Refining a minibinder against a Clostridioides difficile tetratricopeptide repeat protein

The target is a tetratricopeptide repeat protein from Clostridioides difficile, possibly a single domain of it.

Target sequence: MNFDGFPGYSDTTYNALDSINKSLKYLDKNDSDYKKNASNIYNLKGVILMFHKRFDEAQQYLNKALYFNKDNEDPKYNLNTIKNI

Starting binder sequence: QLREKQVKMLKRQLNEVLKDMGKELKKKEKKLKKKKDAKKDGKKEEVEELEEETEKEIEEMKKILKQLKKLFKWLMSVILKNPFNFTEEEEQ

Predicted complex (target, then binder):
């Protein structure tokens, strides 16, 4: 990846990932939408890592998003994007 | 064209997470109201401790929503201006 000079984004990435992790703990596991909501949050975590070129980490979270909801098209799209890089 | 599709999909993905977290916040606020109603029924000391913990969680969730909204603005800015585009079709 050619964008090593991405200054100023480490704080934004850290705050975003921290907020996303905290969001997961506030999901109601008894809610019928829990798996859908968790899938969406893990997908977003993957997207943030893709923007920072951390593709191996992103792929792990995108796969986790599919584990929570196999019908979520967003992580499928994002995984395909990684494969074509 | 591909950039426009990518921006549209990411905007939808981010908005859905914001909506989901907003719903979780509303649930927590309703739970707080139920705890305050139980306080009126004479379980004052136990309810006050749970009420304070719930209020702290609500404040943390509001901070999380604020940070996610900042993330949304940052990602939209990054996608439109960013050399960190991760698709090869946007080489120019």
């Amino acid at each position: 990846m050619n964008f090593d000079g991405f200054p100023g984004y480490s704080d934004t990435t850290y705050n975003a990932l921290d907020s996303i992790n905290k969001s997961l703990k506030y999901l109601d596991k008894n809610d019928s939408d829990y798996k859908k909501n968790a899938s969406n949050i893990y997908n977003l975590k993957g997207v943030i890592l893709m923007f920072h070129k951390r593709f191996d980490e992103a792929q792990q979270y995108l796969n986790k998003a599919l584990y929570f909801n196999k019908d979520n098209e967003d992580p499928k799209y994002n995984l395909n994007t990684i494969k074509n890089i | 064209q591909l950039r426009e599709k990518q921006v549209k999909m990411l905007k939808r993905q981010l908005n859905e997470v914001l909506k989901d977290m907003g719903k979780e916040l509303k649930k927590k606020e309703k739970k707080l109201k139920k705890k305050k109603d139980a306080k009126k029924d004479g379980k004052k000391e136990e309810v006050e401790e749970l009420e304070e913990e719930t209020e702290k969680e609500i404040e943390e969730m509001k901070k999380i929503l604020k940070q996610l909204k900042k993330l949304f603005k940052w990602l939209m800015s990054v996608i439109l201006k960013n050399p960190f585009n991760f698709t090869e079709e946007e080489e120019q």

All structures and binding effects here are computed rather than measured, and they may be mistaken.

The first design carries E57D+L75I, both in the binder's second helix. According to the structural model, the pair increases binding. D57 keeps the negative charge on a shorter side chain and still rests against target Y26. I75 gives up the contact that L75 makes with target F51, and binder E60 loses its hydrogen bond to target Y26, so the contacts do not explain the gain. This design becomes the baseline, the best so far, on which further edits are made.

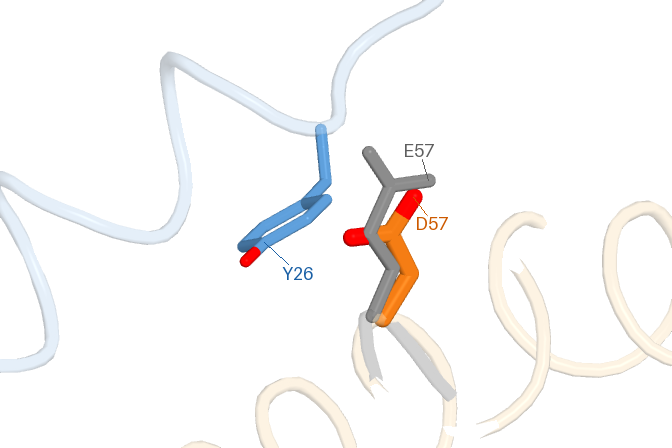
E57D beside target Y26, with the old side chain in gray, the new one in orange and the target residue in blue. These views use one predicted model apiece and draw its polar contacts as dashes; the text counts only contacts that most of the models share.

With M61I+V78A, also in the second helix, predicted binding stays about where it is. Isoleucine meets target Y26 as methionine does, while binder position 78 trades target Y9 for P7, and binder I75 picks up target F51. Both sites seem to tolerate another nonpolar side chain, although opposing effects could be cancelling. The baseline is unchanged.

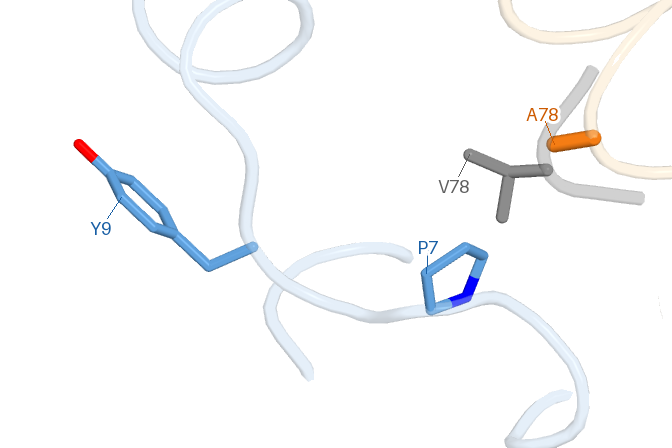
V78A with target P7 and Y9.

For M9E+Q67Y, the prediction amounts to a large setback. In the baseline, M9 of the binder's first helix lies against target Y77, and Q67 of the second only grazes target N15 and S19. The variant cannot be placed reliably, so its contacts are unknown. Glutamate may be a poor substitute beside an aromatic ring and near the target's acidic D74, but its effect cannot be separated from the tyrosine's. Neither edit is kept.

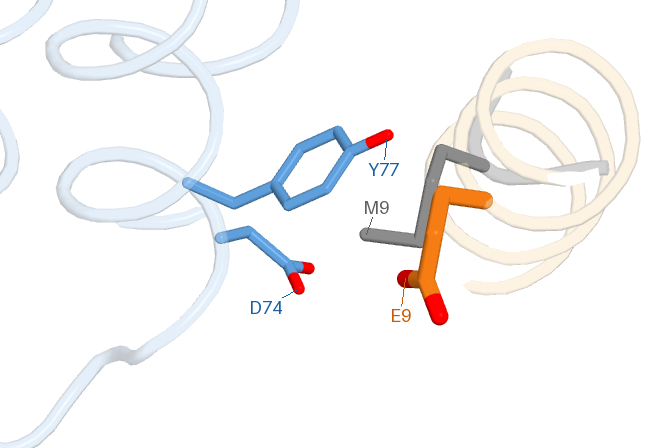
M9E with target D74 and Y77.

The computed binding call for K5R+L68I is a loss. In the binder's first helix, residue 5 skims target Y77 as either lysine or arginine, and in the second, residue 68 touches target I20 before and after. These contacts offer no explanation. Isoleucine branches closer to the backbone than leucine and might fit this site less comfortably. The baseline stands.

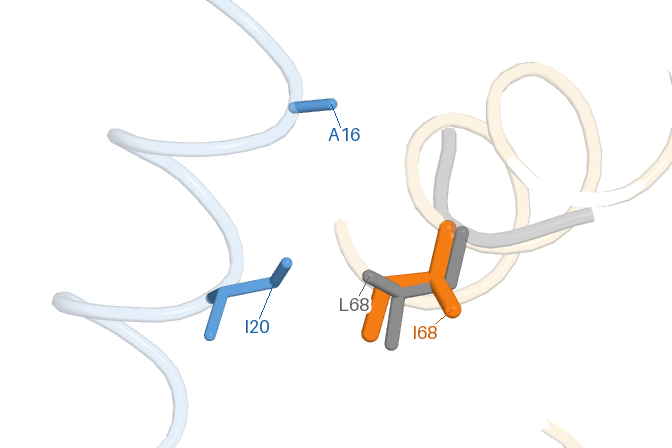
L68I with target A16 and I20.

Predicted affinity with Q13M+Q67H declines from the baseline. Binder Q13, in the first helix, hydrogen bonds to target N43 and N78 and lies against D74. Methionine lacks the amide that makes those bonds and instead settles against target N40, N43 and L44. The binder shifts, and its L14 and V17 lose contacts. H67 gains a contact with target N15 and a hydrogen bond to S19, so the missing amide at binder position 13 is the likelier cause. Both edits are dropped.

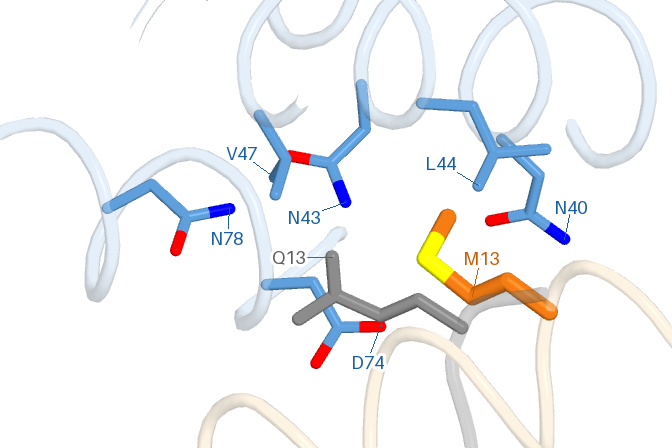
Q13M among target N40, N43, L44, V47, D74 and N78.

According to the model, Q13R+K70Y decreases binding. R13 forms a salt bridge with target D74 and touches N40, but forfeits the hydrogen bonds to target N43 and N78. As the binder moves, its R12 loses its own bridge to D74, so one ion pair merely replaces another. In the second helix, Y70 finds no steady partner where K70 brushes target T12. The edits are not carried forward.

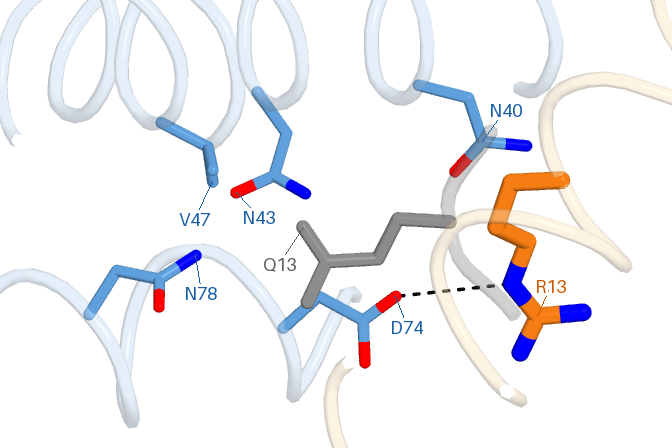
Q13R with target N40, N43, V47, D74 and N78.

With Q67R+L71P+F84L+F86Y, predicted binding goes down sharply. No dependable bound arrangement emerges. In the baseline, binder L71 sits against target A16 and I48, whereas binder Q67 is marginal and the loop residues F84 and F86 have no steady contact. Proline lacks the backbone NH needed for helical hydrogen bonding, so L71P plausibly distorts the second helix while removing a hydrophobic anchor, though the edit is not tested alone. The baseline is retained.

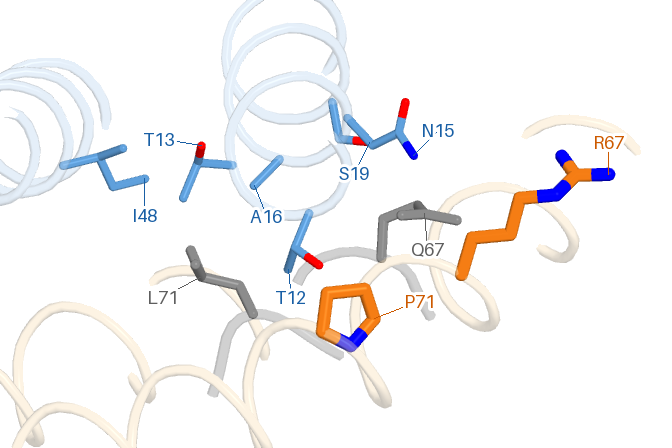
L71P and Q67R, laid onto the baseline pose, with target T12, T13, N15, A16, S19 and I48.

In sum, R12L+K70S is a predicted setback. Leucine cannot reproduce the salt bridge from R12, in the binder's first helix, to target D74, and neither new side chain holds a steady contact. Binder Q13 also exchanges its hydrogen bond to target N78 for one to D74, and binder V17 loses target N40 and L44. The arginine may therefore help organize its neighbors as well as supply a complementary charge. Both edits are discarded.

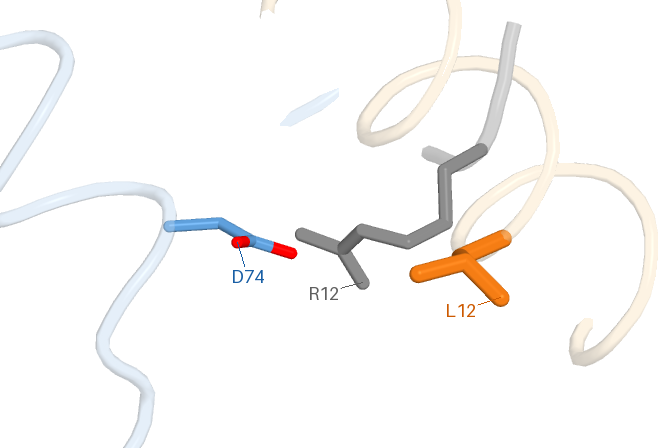
R12L with target D74.

For Q13R+F86Y, the modelled binding call is a loss. R13 again exchanges the glutamine's hydrogen bonds for a salt bridge to target D74, while the binder's loop residue Y86 only just reaches target F51. Again the binder shifts, separating its M9 from target Y77 and breaking the bridge made by its R12. Seeing the same rearrangement with a different companion edit strengthens the inference that arginine suits position 13 poorly. The baseline holds.

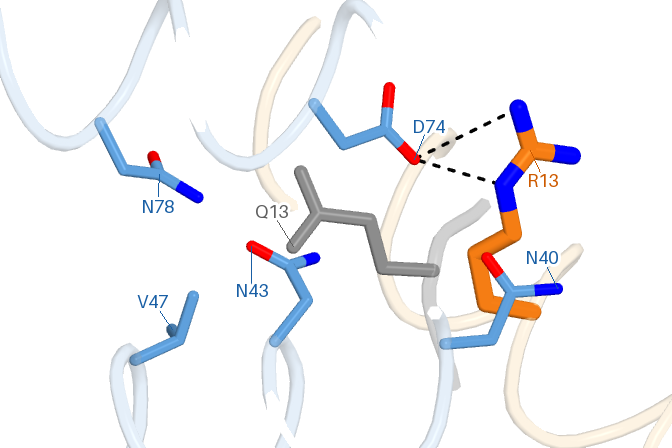
Q13R near target N40, N43, V47, D74 and N78.

With Q6Y+L10T+Q67R+F84V, expected affinity falls far below the baseline. The model finds no trustworthy placement for this design. Of the binder residues replaced, only L10 in the first helix is firmly engaged, against target V47 and F51; binder Q6 makes glancing contact with target Y77 and T81. A small, polar threonine would probably cover the hydrophobic patch poorly, although the other edits may contribute. None is kept.

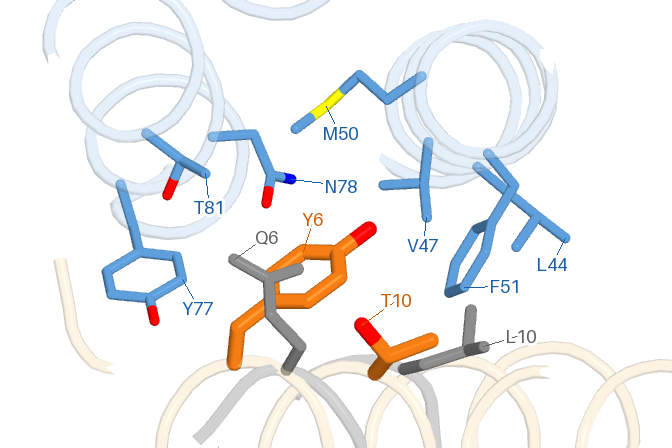
Q6Y and L10T, laid onto the baseline pose, with target residues including V47, M50, F51, Y77 and T81.

The structural model indicates that D20H+I64Q greatly decreases binding. In the baseline, D20 of the binder's first helix touches target N37 and hydrogen bonds to N40, while I64 of the second nestles among target S19, K22, S23 and Y26. The variant's position is too uncertain to read contacts from. Changing a polar partner on one helix and a hydrophobic anchor on the other may loosen both at once. The design is set aside.

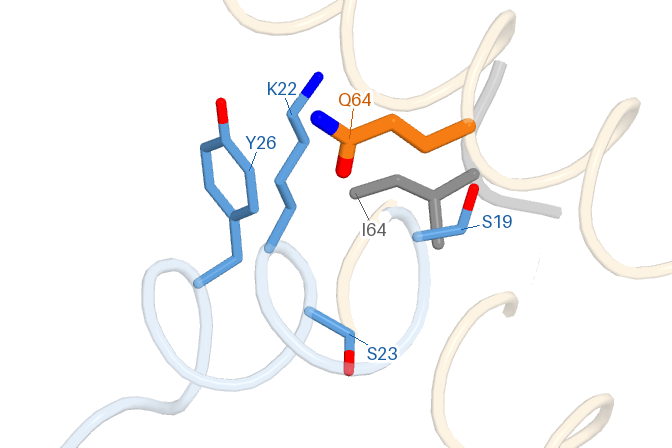
I64Q, laid onto the baseline pose, with target S19, K22, S23 and Y26.

With L10F+E24I, both in the first helix, predicted binding goes up substantially. F10 retains target V47 and F51 as partners and offers them a larger, aromatic surface. Binder E24 rests on target L27 but puts a negative charge close to target D31; I24 removes that charge while only brushing target Y26, L27 and N37. The binder shifts, and its E60 gains a salt bridge to target K25 and a hydrogen bond to Y26. Fuller hydrophobic packing and relief of repulsion are both reasonable explanations, and this design cannot distinguish them. It becomes the new baseline.

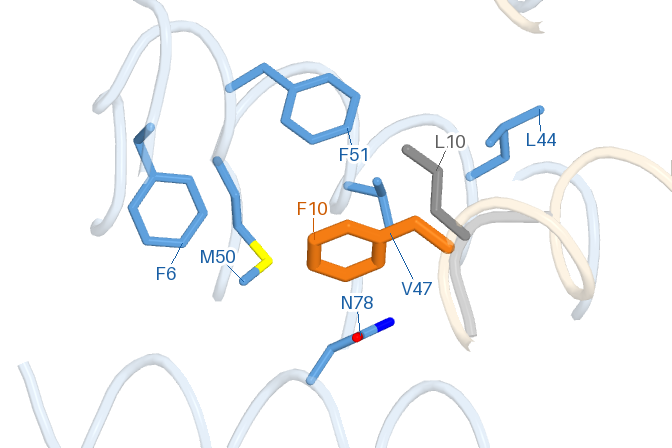
L10F with target F6, L44, V47, M50, F51 and N78.

The prediction for L2V+D20Y+D57Q+V78M adds up to a large setback. In the binder's N-terminal loop, valine loses the contact that L2 makes with target F6. Y20 lies against target L27 and N37 but cannot keep the aspartate's salt bridge to K36. Binder Q57 still meets target Y26, and binder residue 78 moves from target P7 to F51. The pose changes, and binder L71 and W74 lose contacts. The lost charge pair and shorter loop side chain are plausible causes. No edit is retained.

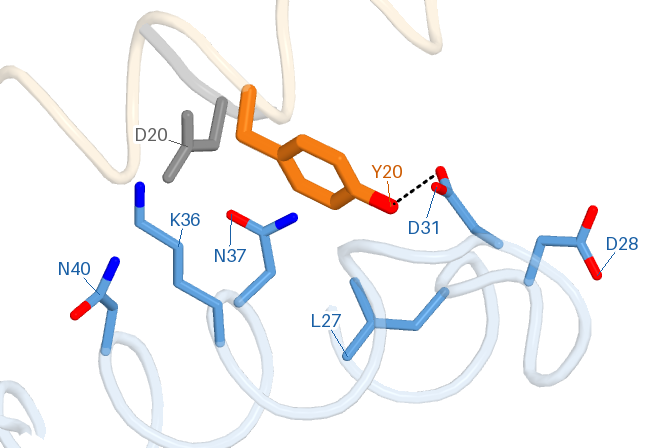
D20Y with target L27, D28, D31, K36, N37 and N40.

The computed call for Q1E+L2V+E60Y+K70Y is a heavy loss of binding. Binder E1, V2 and Y70 all lack steady target contacts. Y60, in the second helix, stays against target Y26 but gives up the hydrogen bond to it and the salt bridge to target K25, and the binder shifts. This design shares L2V with the previous one, along with the same lost contacts at binder L71 and W74, which casts suspicion on the valine without isolating it. The baseline stays as it is.

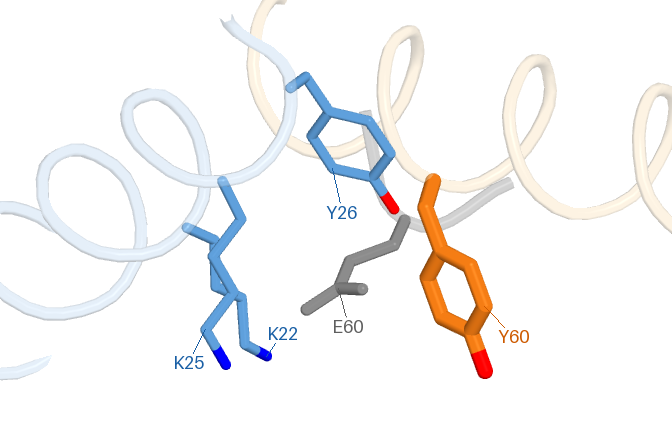
E60Y with target K22, K25 and Y26.

Modelled affinity for Q6H+Q67K shows a decline from the baseline. H6 keeps the glutamine's contact with target Y77, adds a hydrogen bond to it and reaches target T81. Binder residue 67 moves from target S19 to N15. The contacts do not account for the decline, a reminder that an added hydrogen bond need not improve a design. Both edits are dropped.

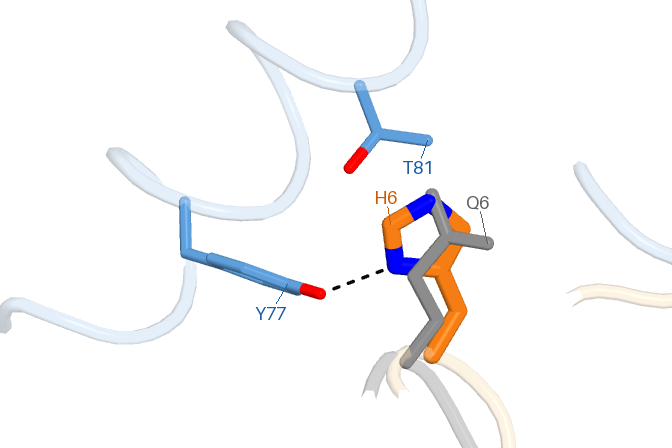
Q6H with target Y77 and T81.

According to the model, V17Y+M61S strongly decreases binding. V17, in the binder's first helix, fits against target N40 and L44. The much larger tyrosine touches target I41 and L44 and hydrogen bonds to S23, and the binder is displaced. On its second helix, S61 loses the methionine's contact with target Y26, and binder E60 loses its salt bridge and hydrogen bond. Too much bulk at one site and too little nonpolar surface at the other may each contribute. The baseline is kept.

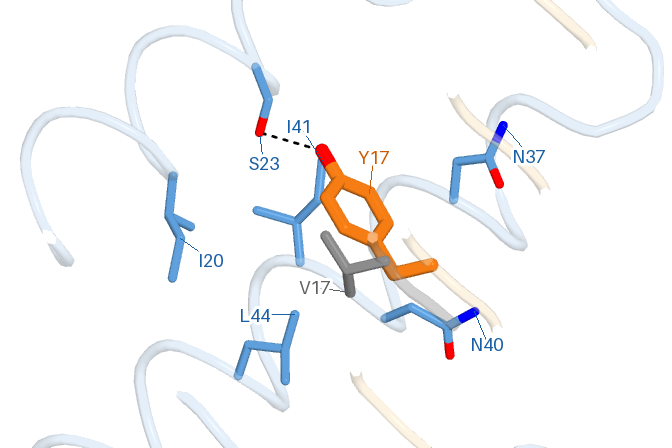
V17Y with target I20, S23, N37, N40, I41 and L44.

With L2F+K5D+Q67N+V78I, predicted binding goes up. Where L2 touches target F6, F2 lies among target F3, M50, T81 and I85, and its backbone hydrogen bonds to that of target M1. Binder residue 78 leaves target P7 for M1, F3 and F6, and binder E4 and V7 also engage the target's N-terminus, although binder L71 and W74 lose some contacts. D5, like the lysine, only skims target Y77. N67 touches target N15 and hydrogen bonds to S19, as histidine does in an earlier, discarded design. The enlarged hydrophobic cluster is thus an attractive explanation, but no single edit can take the credit. All four are kept.

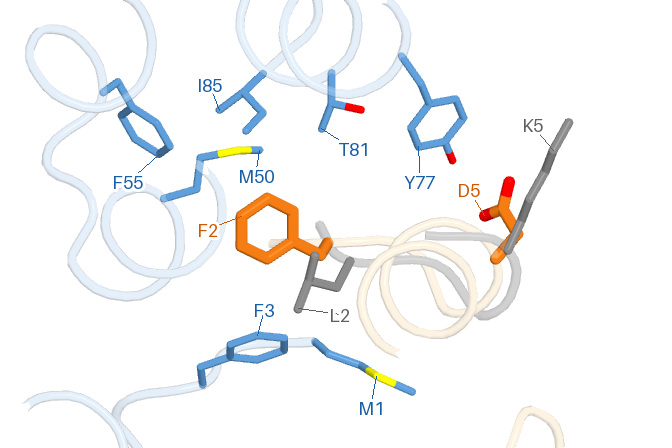
L2F and K5D with target M1, F3, M50, F55, Y77, T81 and I85.

The best design overall is therefore L2F+K5D+L10F+E24I+E57D+Q67N+L75I+V78I. It is predicted to bind far better than the starting binder, and its interface is modelled with confidence.

Final binder sequence: QFREDQVKMFKRQLNEVLKDMGKILKKKEKKLKKKKDAKKDGKKEEVEELEEETEKDIEEMKKILKNLKKLFKWIMSIILKNPFNFTEEEEQ

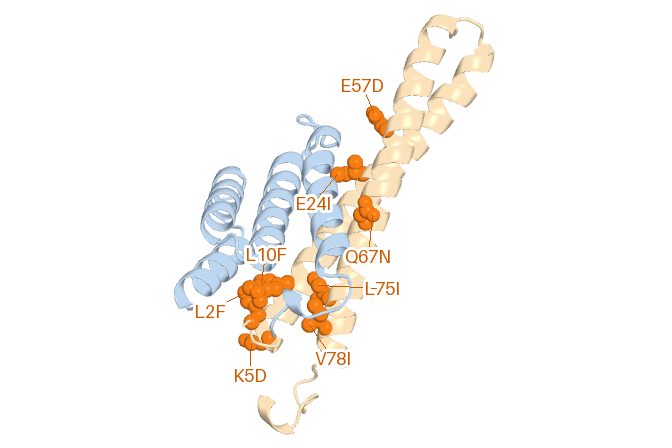
The final complex, with the target in pale blue, the binder in pale orange and side chains that differ from the start as orange spheres.

Against this target, the predictions favor two helices that present a broad hydrophobic face. Aromatic residues at binder positions 2 and 10, together with L71, W74 and I78, cover the target's N-terminal residues and its patch around V47, I48, M50 and F51. A compact nonpolar residue at binder position 17 suits target L44, and nonpolar residues at binder positions 61 and 64 suit target Y26. The favored polar partners are specific: binder R12 for target D74, binder Q13 for target N43 and N78, binder D20 for target K36 and N40, and binder E60 for target K22 or K25. An uncharged residue is favored at binder position 24, near target D31.

The predictions disfavor designs that shrink binder residue 2 or 10, put a bulky ring at 17 or 20, make 9, 61 or 64 polar, replace those specific polar partners, or place proline in the second helix. Because every edit is made alongside others, each of these preferences remains an inference.